# Nanobody substitutions against a DUF4258 domain-containing protein

The starting design was a 122-residue nanobody that sat against its target, a DUF4258 domain-containing protein, with all three CDR loops and part of its framework. All structures and binding outcomes described here came from a predictive model, not from experiments.

Target sequence: MLEEIKSAVLNGRINITDHADEELAYDGILDEDLFHSVLYGEIIEEYPDDKPFPSCLVYGIDQKGRHIHSVWAYSDEHKIAIVITGYIPDPNRWIDHRRRIKC

Starting design: QVQLVESGGGLVQAGGSLRLSCAASGFTSQTYAMAWFRRAPGKEREFVAAILWESGATFYTDSVKGRFTISRDHAKNTVSLQMNSLRPEDTAVYYCAALAPDRTTIKSIHYWGQGTRVTVSA

Co-folded model of the target and the binder:
């Protein structure tokens, strides 16, 4: 899935949901910041049962050095990547920005 | 209105070099990258290289890594592709593109130039 998402970014085949726009704006993440983080990023969780499309959580670092999480779905039919949400991970909930802290 | 004008194509022998240039005007604030694509006869258009507009980070398809260099000039709103060690397989029409995401009703928000032909003879 990550390679398809990266290809979509480099081909301009991206849809950003209203929810994702709100979350990104809250954390001051610009489109280029998000896309930079994904192009150098890695999948840290997969959600194969998500509807209407399977999704994944990508971790990456943007050009400003910020640690960014983003959730992406991919439509094979339309070859388009969909940004579901994006945010700066809370260090109280994540170890090394990658692993959830269990309570 | 976004306008993209490619130049620099031509006929070159294998092993030679060409430099493509793309002059852009009317960028939208949503444009995050400039890219080069190519279409060889009988094939679909494929990604060649991209540069993120603000950071300058570059990305290349595997077959051109080490041979092609993308660069941009903010002051002139231009992007260039230096193509070295050209091979007959690089023969294609090369297109410059401005990349932007879709947020609302699906529309073409990509702008393509008319293309510039590159022919690499054996």
């Amino acid at each position: 899935m990550l390679e398809e998402i990266k290809s979509a970014v480099l081909n301009g085949r991206i849809n950003i949901t209203d929810h994702a726009d709100e979350e990104l704006a809250y954390d001051g993440i610009l489109d280029e910041d998000l896309f930079h983080s994904v192009l150098y990023g890695e999948i840290i969780e997969e959600y194969p049962d998500d509807k209407p499309f399977p999704s994944c959580l990508v971790y990456g670092i943007d050009q400003k050095g910020r640690h960014i999480h983003s959730v992406w779905a991919y439509s094979d039919e339309h070859k388009i990547a969909i940004v579901i949400t994006g945010y700066i991970p809370d260090p109280n909930r994540w170890i090394d920005h990658r692993r959830r802290i269990k309570c | 209105q976004v306008q993209l004008v490619e130049s620099g194509g031509g006929l070159v022998q294998a092993g030679g070099s060409l430099r493509l240039s793309c002059a852009a005007s009317g960028f939208t604030s949503q444009t995050y990258a400039m890219a080069w694509f190519r279409r060889a006869p009988g094939k679909e258009r494929e990604f060649v290289a991209a540069i993120l507009w603000e950071s300058g980070a570059t990305f290349y398809t595997d077959s051109v890594k080490g041979r092609f260099t993308i660069s941009r000039d903010h002051a002139k709103n231009t992007v260039s592709l230096q193509m070295n060690s050209l091979r007959p397989e690089d023969t294609a029409v090369y297109y410059c593109a401005a990349l932007a995401p879709d947020r609302t009703t699906i529309k073409s928000i990509h702008y393509w130039g008319q293309g510039t032909r590159v022919t690499v003879s054996a």

Residues are numbered sequentially along each chain, without an antibody numbering scheme. The binder's CDR3 lay along the target strand from Ile14 to Ile16 and reached the acidic pair Asp21 and Asp31. CDR1 met target Val9, Ile14 and Phe35, while CDR2 covered the helical residues Glu32, His36, Leu39 and Tyr40. Framework residues Phe37 and Phe47 rested on target Asn11 and Leu10, respectively.

1. Tyr32Leu/Leu99Phe/Arg103Trp changed CDR1 and CDR3 together. Tyr32 had hydrogen-bonded to the backbone of target Val9, Leu99 had covered Leu10 through Gly12, and Arg103 had formed salt bridges with Asp21 and Asp31. The prediction was a large regression from the starting design. The model could not place this candidate reliably. Lost polar bonds or added bulk may have been responsible, but no single substitution could be blamed.

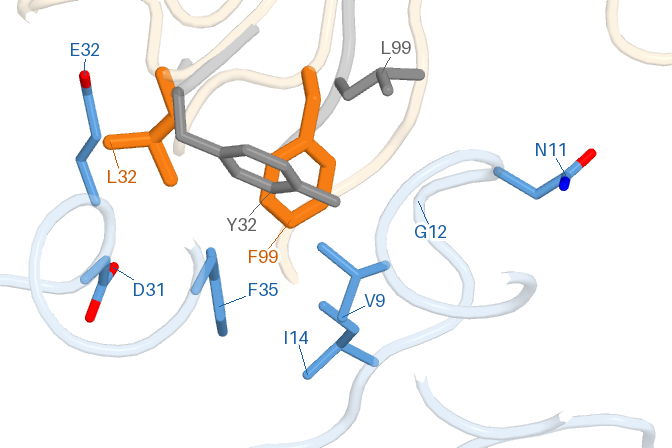
Tyr32Leu/Leu99Phe is overlaid on the earlier pose near target Val9, Gly12 and Phe35, with old side chains gray, new ones orange and target residues blue. Throughout, dashed lines are the polar contacts of just the one model drawn; only those that persist from model to model count as bonds in the text.

2. Pro101Ile replaced a CDR3 proline that touched target Ile14, Ile16 and Phe35. Predicted binding was judged far better, and this candidate became the working design. Ile101 lay against Ile14, Asp31 and Phe35. Binder Asp102 lost its backbone bonds to the target strand, while binder Ile106 gained one with Ile16. Isoleucine probably suited the hydrophobic patch, and removing the rigid proline may have let the loop pair differently with the strand.

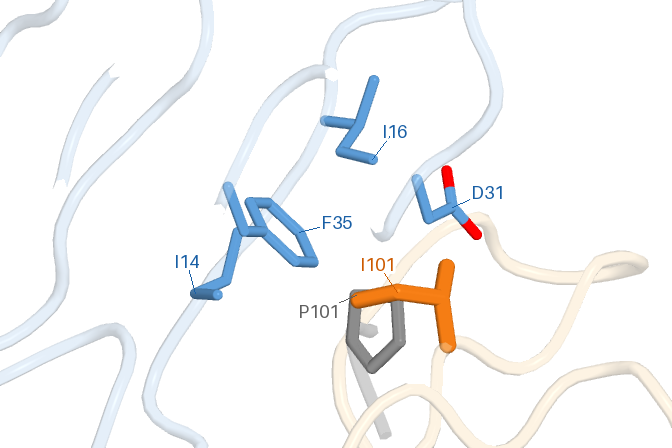
Pro101Ile is shown with target Ile14, Ile16, Asp31 and Phe35.

3. Ala50Asp altered a CDR2 residue that only grazed target Leu10. According to the model, it likely diminished binding severely, and it was dropped. No dependable pose emerged. The position may have had too little room for a larger side chain, and a charge beside leucine would be costly to bury.

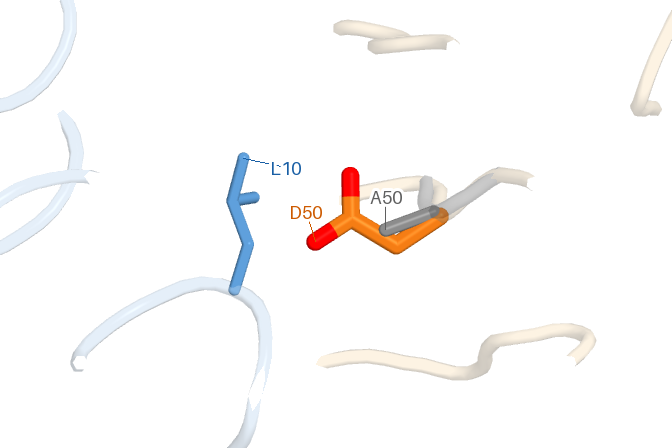
Ala50Asp is overlaid on the earlier pose beside target Leu10.

4. Gln30Arg changed a CDR1 residue with no lasting target contact. Binding was expected to increase relative to the working design, so the substitution was kept. Arg30 formed salt bridges with target Asp21 and Asp31, while binder Arg103 gave up its own. Position 30 was perhaps better placed to supply positive charge to this acidic pair.

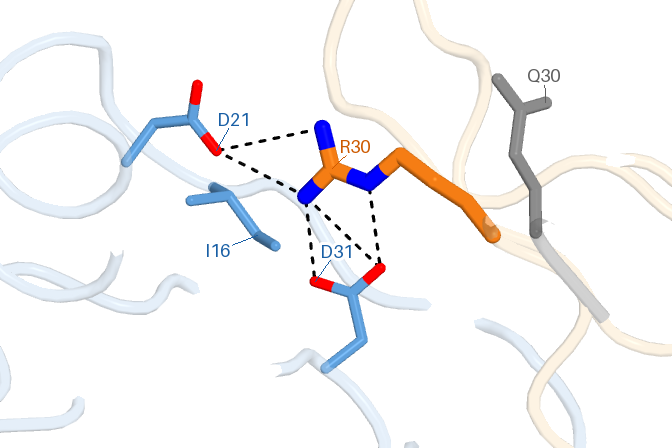
Gln30Arg is shown with target Ile16, Asp21 and Asp31.

5. Ala50Trp put an aromatic side chain where alanine had brushed target Leu10. Compared with the working design, the candidate showed a large loss of predicted affinity, and alanine stayed. Its placement was uncertain. Since both aspartate and tryptophan fared badly, limited space was the simplest inference.

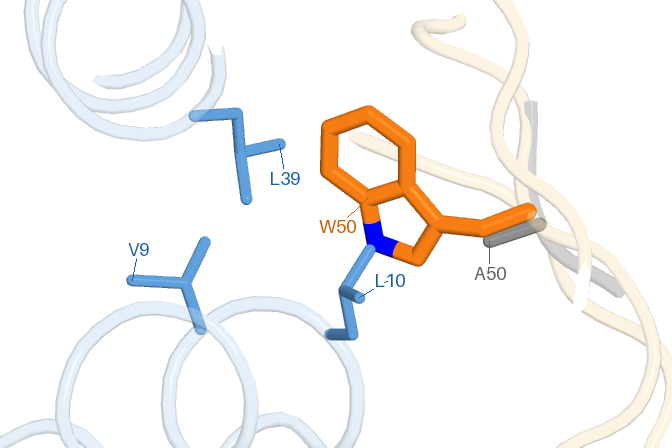
Ala50Trp is shown with target Val9, Leu10 and Leu39.

6. Tyr32Asn/Ile101Val/Ser108Arg altered residues in CDR1 and CDR3. Tyr32 had bonded to target Val9 and touched Glu32 and Phe35, Ile101 had occupied the patch around Ile14 and Phe35, and Ser108 had hydrogen-bonded to the backbone of Gly12 and Ile14. With these substitutions, computed affinity fell steeply, and none was kept. The model found no reliable pose. Smaller residues may have underfilled the patch, or arginine may have crowded the strand, but the effects could not be separated.

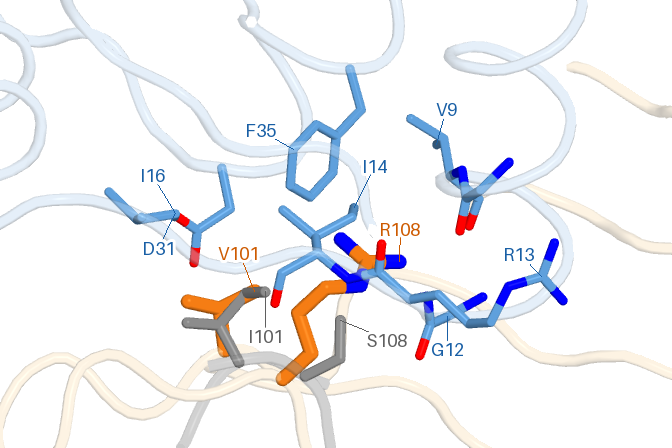
Ile101Val/Ser108Arg is overlaid on the earlier pose near target Gly12, Ile14, Ile16 and Phe35.

7. Ser55Asp replaced a CDR2 serine that hydrogen-bonded to target Glu32 through both backbone and side chain and touched Gln63. The modelled result was a large regression, so serine was retained. Asp55 made backbone bonds to Glu32 and Gln63 and a hydrogen bond to His36, but its carboxylate sat close to that of Glu32. Repulsion probably outweighed the new bonds.

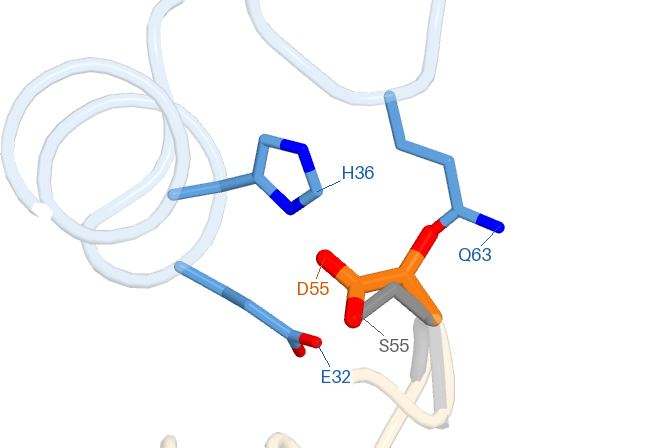
Ser55Asp is shown with target Glu32, His36 and Gln63.

8. Lys107Glu reversed the charge of a CDR3 residue resting on target Asn15. Its predicted binding was judged worse than the working design's, and it was set aside. Glu107 still touched Asn15, so the contacts did not explain the decline. Extra negative charge may have been unfavorable near an already acidic target surface.

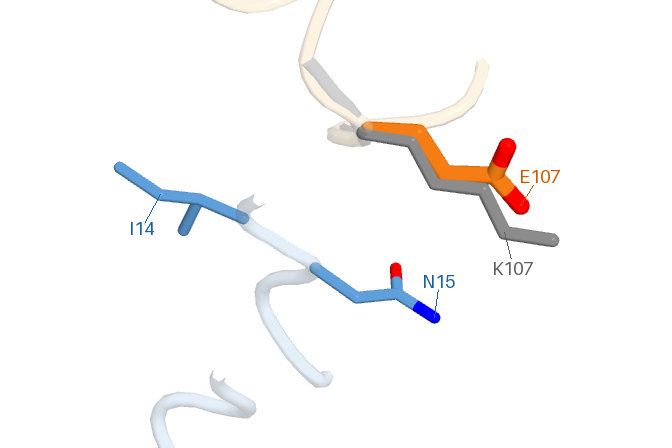
Lys107Glu is shown with target Ile14 and Asn15.

9. Leu52Ile reshaped a CDR2 side chain lying against target Glu32, His36 and Leu39. The model indicated that it likely weakened binding greatly, and leucine stayed. Ile52 no longer reached His36, binder Ser55 lost its bonds to Glu32, and binder Glu54 came close to that same acidic residue. Branching nearer the backbone apparently disturbed how the loop fitted the helix, even though size and hydrophobicity were preserved.

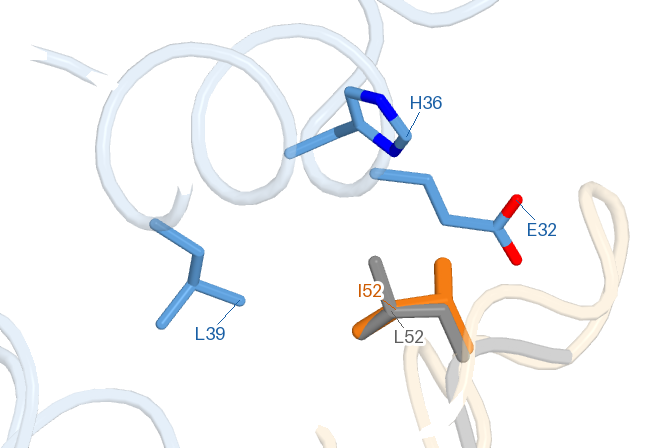
Leu52Ile is shown with target Glu32, His36 and Leu39.

10. Glu54Leu/Lys107Leu/Ser108Gln spanned CDR2 and CDR3. Glu54 had made a backbone bond to target Glu32, Lys107 had touched Asn15, and Ser108 had nestled against Gly12 through Ile14. Binding was expected to decrease sharply, and the working design stood. The candidate could not be positioned with confidence. Glutamine may have been too long for the serine's site, although its effect was not isolated.

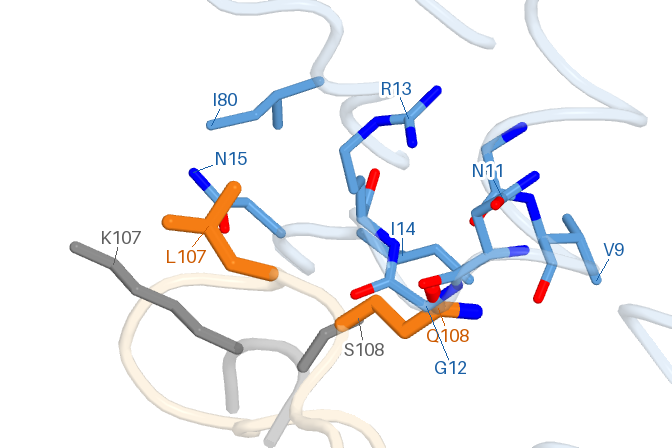
Lys107Leu/Ser108Gln is overlaid on the earlier pose near target Gly12, Arg13, Ile14 and Asn15.

11. Ser55Tyr enlarged the CDR2 serine that bonded to target Glu32 and touched Gln63. The candidate showed essentially no change in predicted affinity and was not adopted. Tyr55 kept the backbone bond to Glu32 and leaned on Glu32 and Gln63, while binder Glu54 stopped packing against Glu32. The ring's contact may have compensated for the lost side-chain hydrogen bond.

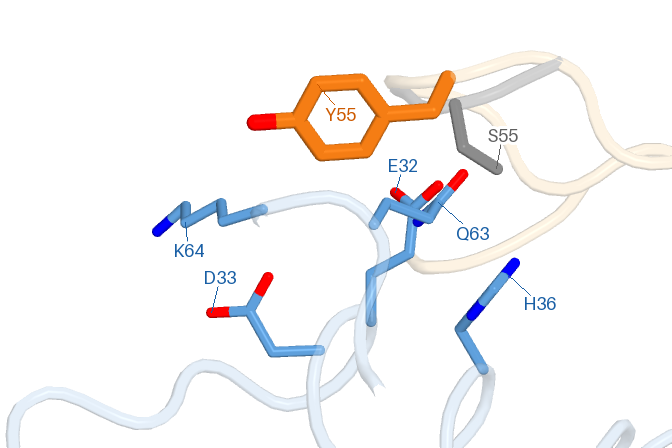
Ser55Tyr is shown with target Glu32, His36 and Gln63.

12. Ile106Lys changed a CDR3 residue that paired with the backbone of target Ile16 and also touched Thr17, Asp18 and Asp21. With lysine in place, computed affinity rose, and this became the working design. Lys106 kept the backbone pairing and touched Ile16 and Asp21, and binder Ser108 gained a bond to the backbone of target Arg13. A polar residue plausibly suited these acidic surroundings better than isoleucine, though no salt bridge appeared.

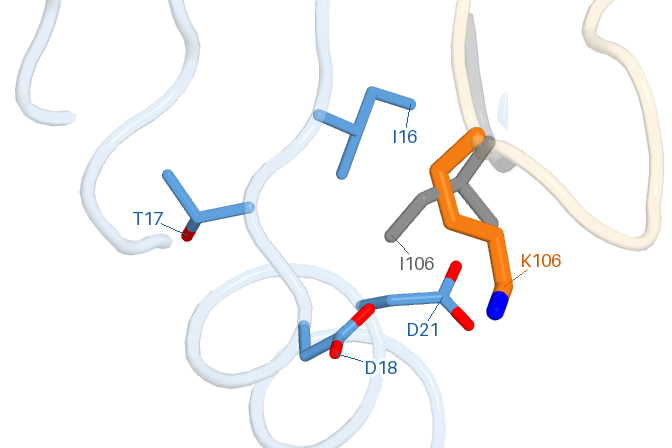
Ile106Lys is shown with target Ile16, Thr17, Asp18 and Asp21.

13. Ile101Tyr replaced the CDR3 isoleucine seated among target Ile14, Ile16, Asp31 and Phe35. The prediction was a large regression, and isoleucine remained. Tyr101 lay along Ile14 through Ile16 and bonded to the Ile16 backbone, without touching Phe35. Binder Lys106 lost its strand pairing and Arg30 its salt bridges, although Arg103 regained one with target Asp21. The ring was probably too large for the patch and displaced neighboring interactions.

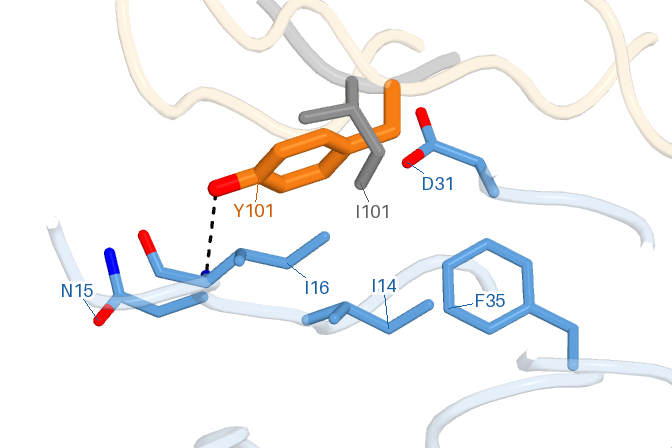
Ile101Tyr is shown with target Ile14, Asn15, Ile16, Asp31 and Phe35.

14. Lys107Thr shortened and neutralized the CDR3 side chain beside target Asn15. Modelled binding was judged about equivalent, and lysine was kept. Thr107 still touched Asn15, while binder Ile101 lost contact with target Asp31. A positive charge therefore seemed unnecessary here.

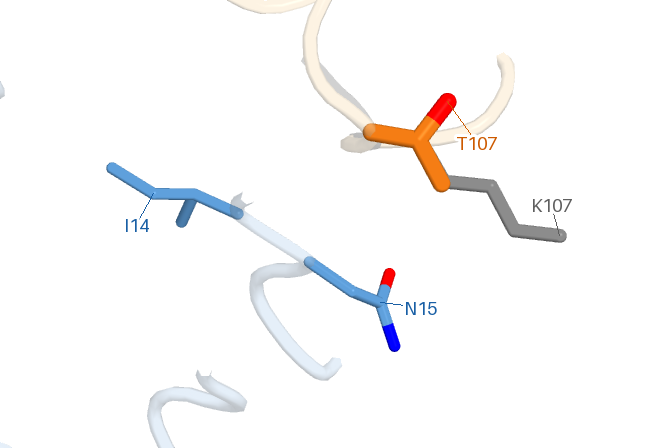
Lys107Thr is shown with target Ile14 and Asn15.

15. Ser55Tyr was tried again, now alongside Lys106, with the serine still engaging target Glu32 and Gln63. Binding was expected to stay roughly level, and the working design was unchanged. Tyr55 retained the backbone bond and touched Glu32, Gln63 and Lys64. Binder Tyr32 and Ile101 lost contact with target Glu32 and Asp31, respectively, so small gains and losses may have cancelled.

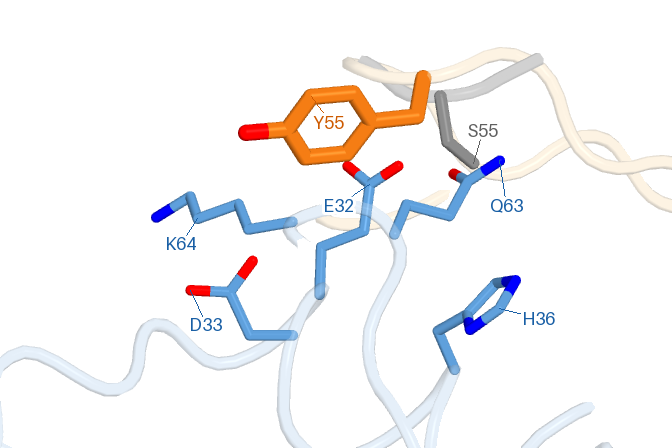
Ser55Tyr is shown with target Glu32, Gln63 and Lys64.

16. Ser108Gly removed a CDR3 side chain that hydrogen-bonded to the backbone of target Gly12, Arg13 and Ile14. The candidate showed about the same predicted affinity, and serine stayed. Gly108 kept only the backbone pairing with Ile14, while binder Tyr32 gained contact with that residue. Small size and backbone pairing may have mattered more than the hydroxyl.

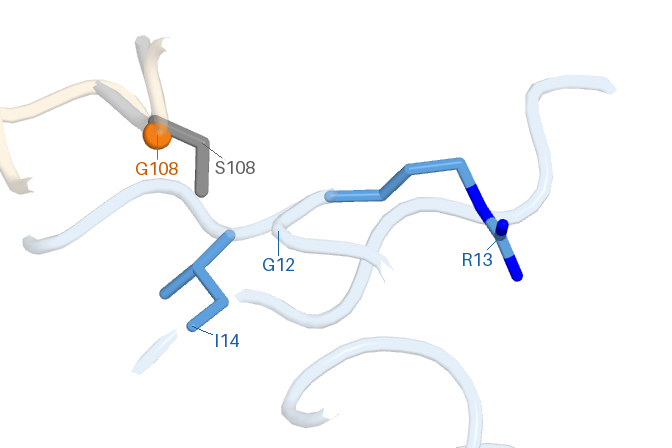
Ser108Gly is shown with target Gly12, Arg13 and Ile14.

17. Trp53Arg/Lys106Ser/His110Val changed CDR2 and CDR3. Trp53 had scarcely reached target Glu32, Lys106 had lain against Ile16 and Asp21, and His110 had bonded to the Asn11 backbone and touched Gly12. With these substitutions, computed affinity rose, and all were carried forward. Ser106 kept the strand pairing and hydrogen-bonded to Asp21, Val110 touched Gly12, and Arg53 remained peripheral. Binder Leu99 also regained contact with target Leu10. The Asp21 bond was a plausible contributor, but the gain could be assigned only to the combination.

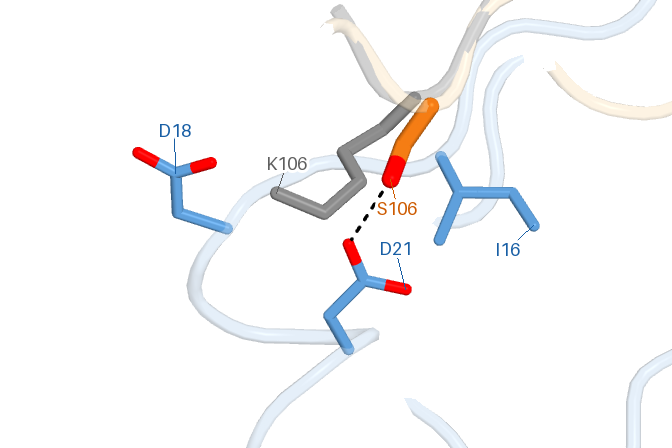
Lys106Ser is shown with target Ile16, Asp18 and Asp21.

18. Lys107Gln placed a neutral amide where the CDR3 lysine touched target Asn15. According to the model, it likely had little effect on binding, and it was not kept. Gln107 preserved the contact, again suggesting that this position tolerated neutral polar residues.

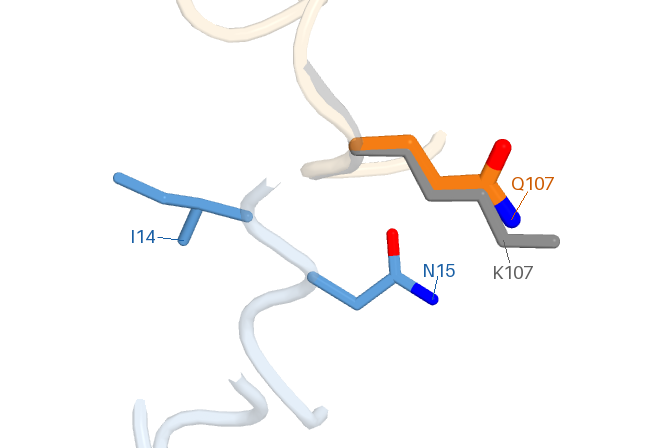
Lys107Gln is shown with target Ile14 and Asn15.

The best design was candidate 17, which carried Gln30Arg/Trp53Arg/Pro101Ile/Ile106Ser/His110Val relative to the start. It was predicted to bind far better than the starting design, and its interface was modelled with confidence.

Final design: QVQLVESGGGLVQAGGSLRLSCAASGFTSRTYAMAWFRRAPGKEREFVAAILRESGATFYTDSVKGRFTISRDHAKNTVSLQMNSLRPEDTAVYYCAALAIDRTTSKSIVYWGQGTRVTVSA

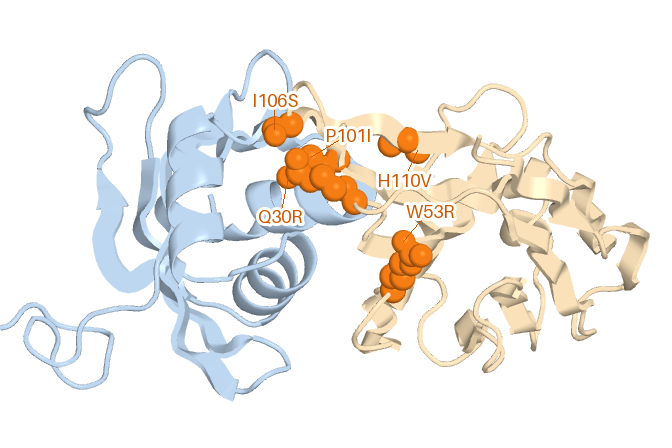
The whole final complex is shown with the target pale blue, the binder pale orange and the side chains that differ from the start as orange spheres.

The predictions favored a binder with a branched aliphatic side chain, Ile101, on the target patch of Ile14, Ile16 and Phe35, and a positive one, Arg30, facing Asp21 and Asp31. They also favored CDR3 backbone pairing with the target strand, with a polar residue at binder position 106 and a small one at 108. In CDR2, they preferred leucine at 52 against the helix and alanine at 50. Binder Tyr32, Phe37, Phe47, Phe59 and Leu99 supplied further aromatic and hydrophobic contact, although none was tested alone. Position 55 accepted serine or tyrosine, and 107 accepted lysine, threonine or glutamine. The model disfavored acidic residues at 50, 55 and 107, large rings at 50 and 101, and isoleucine at 52.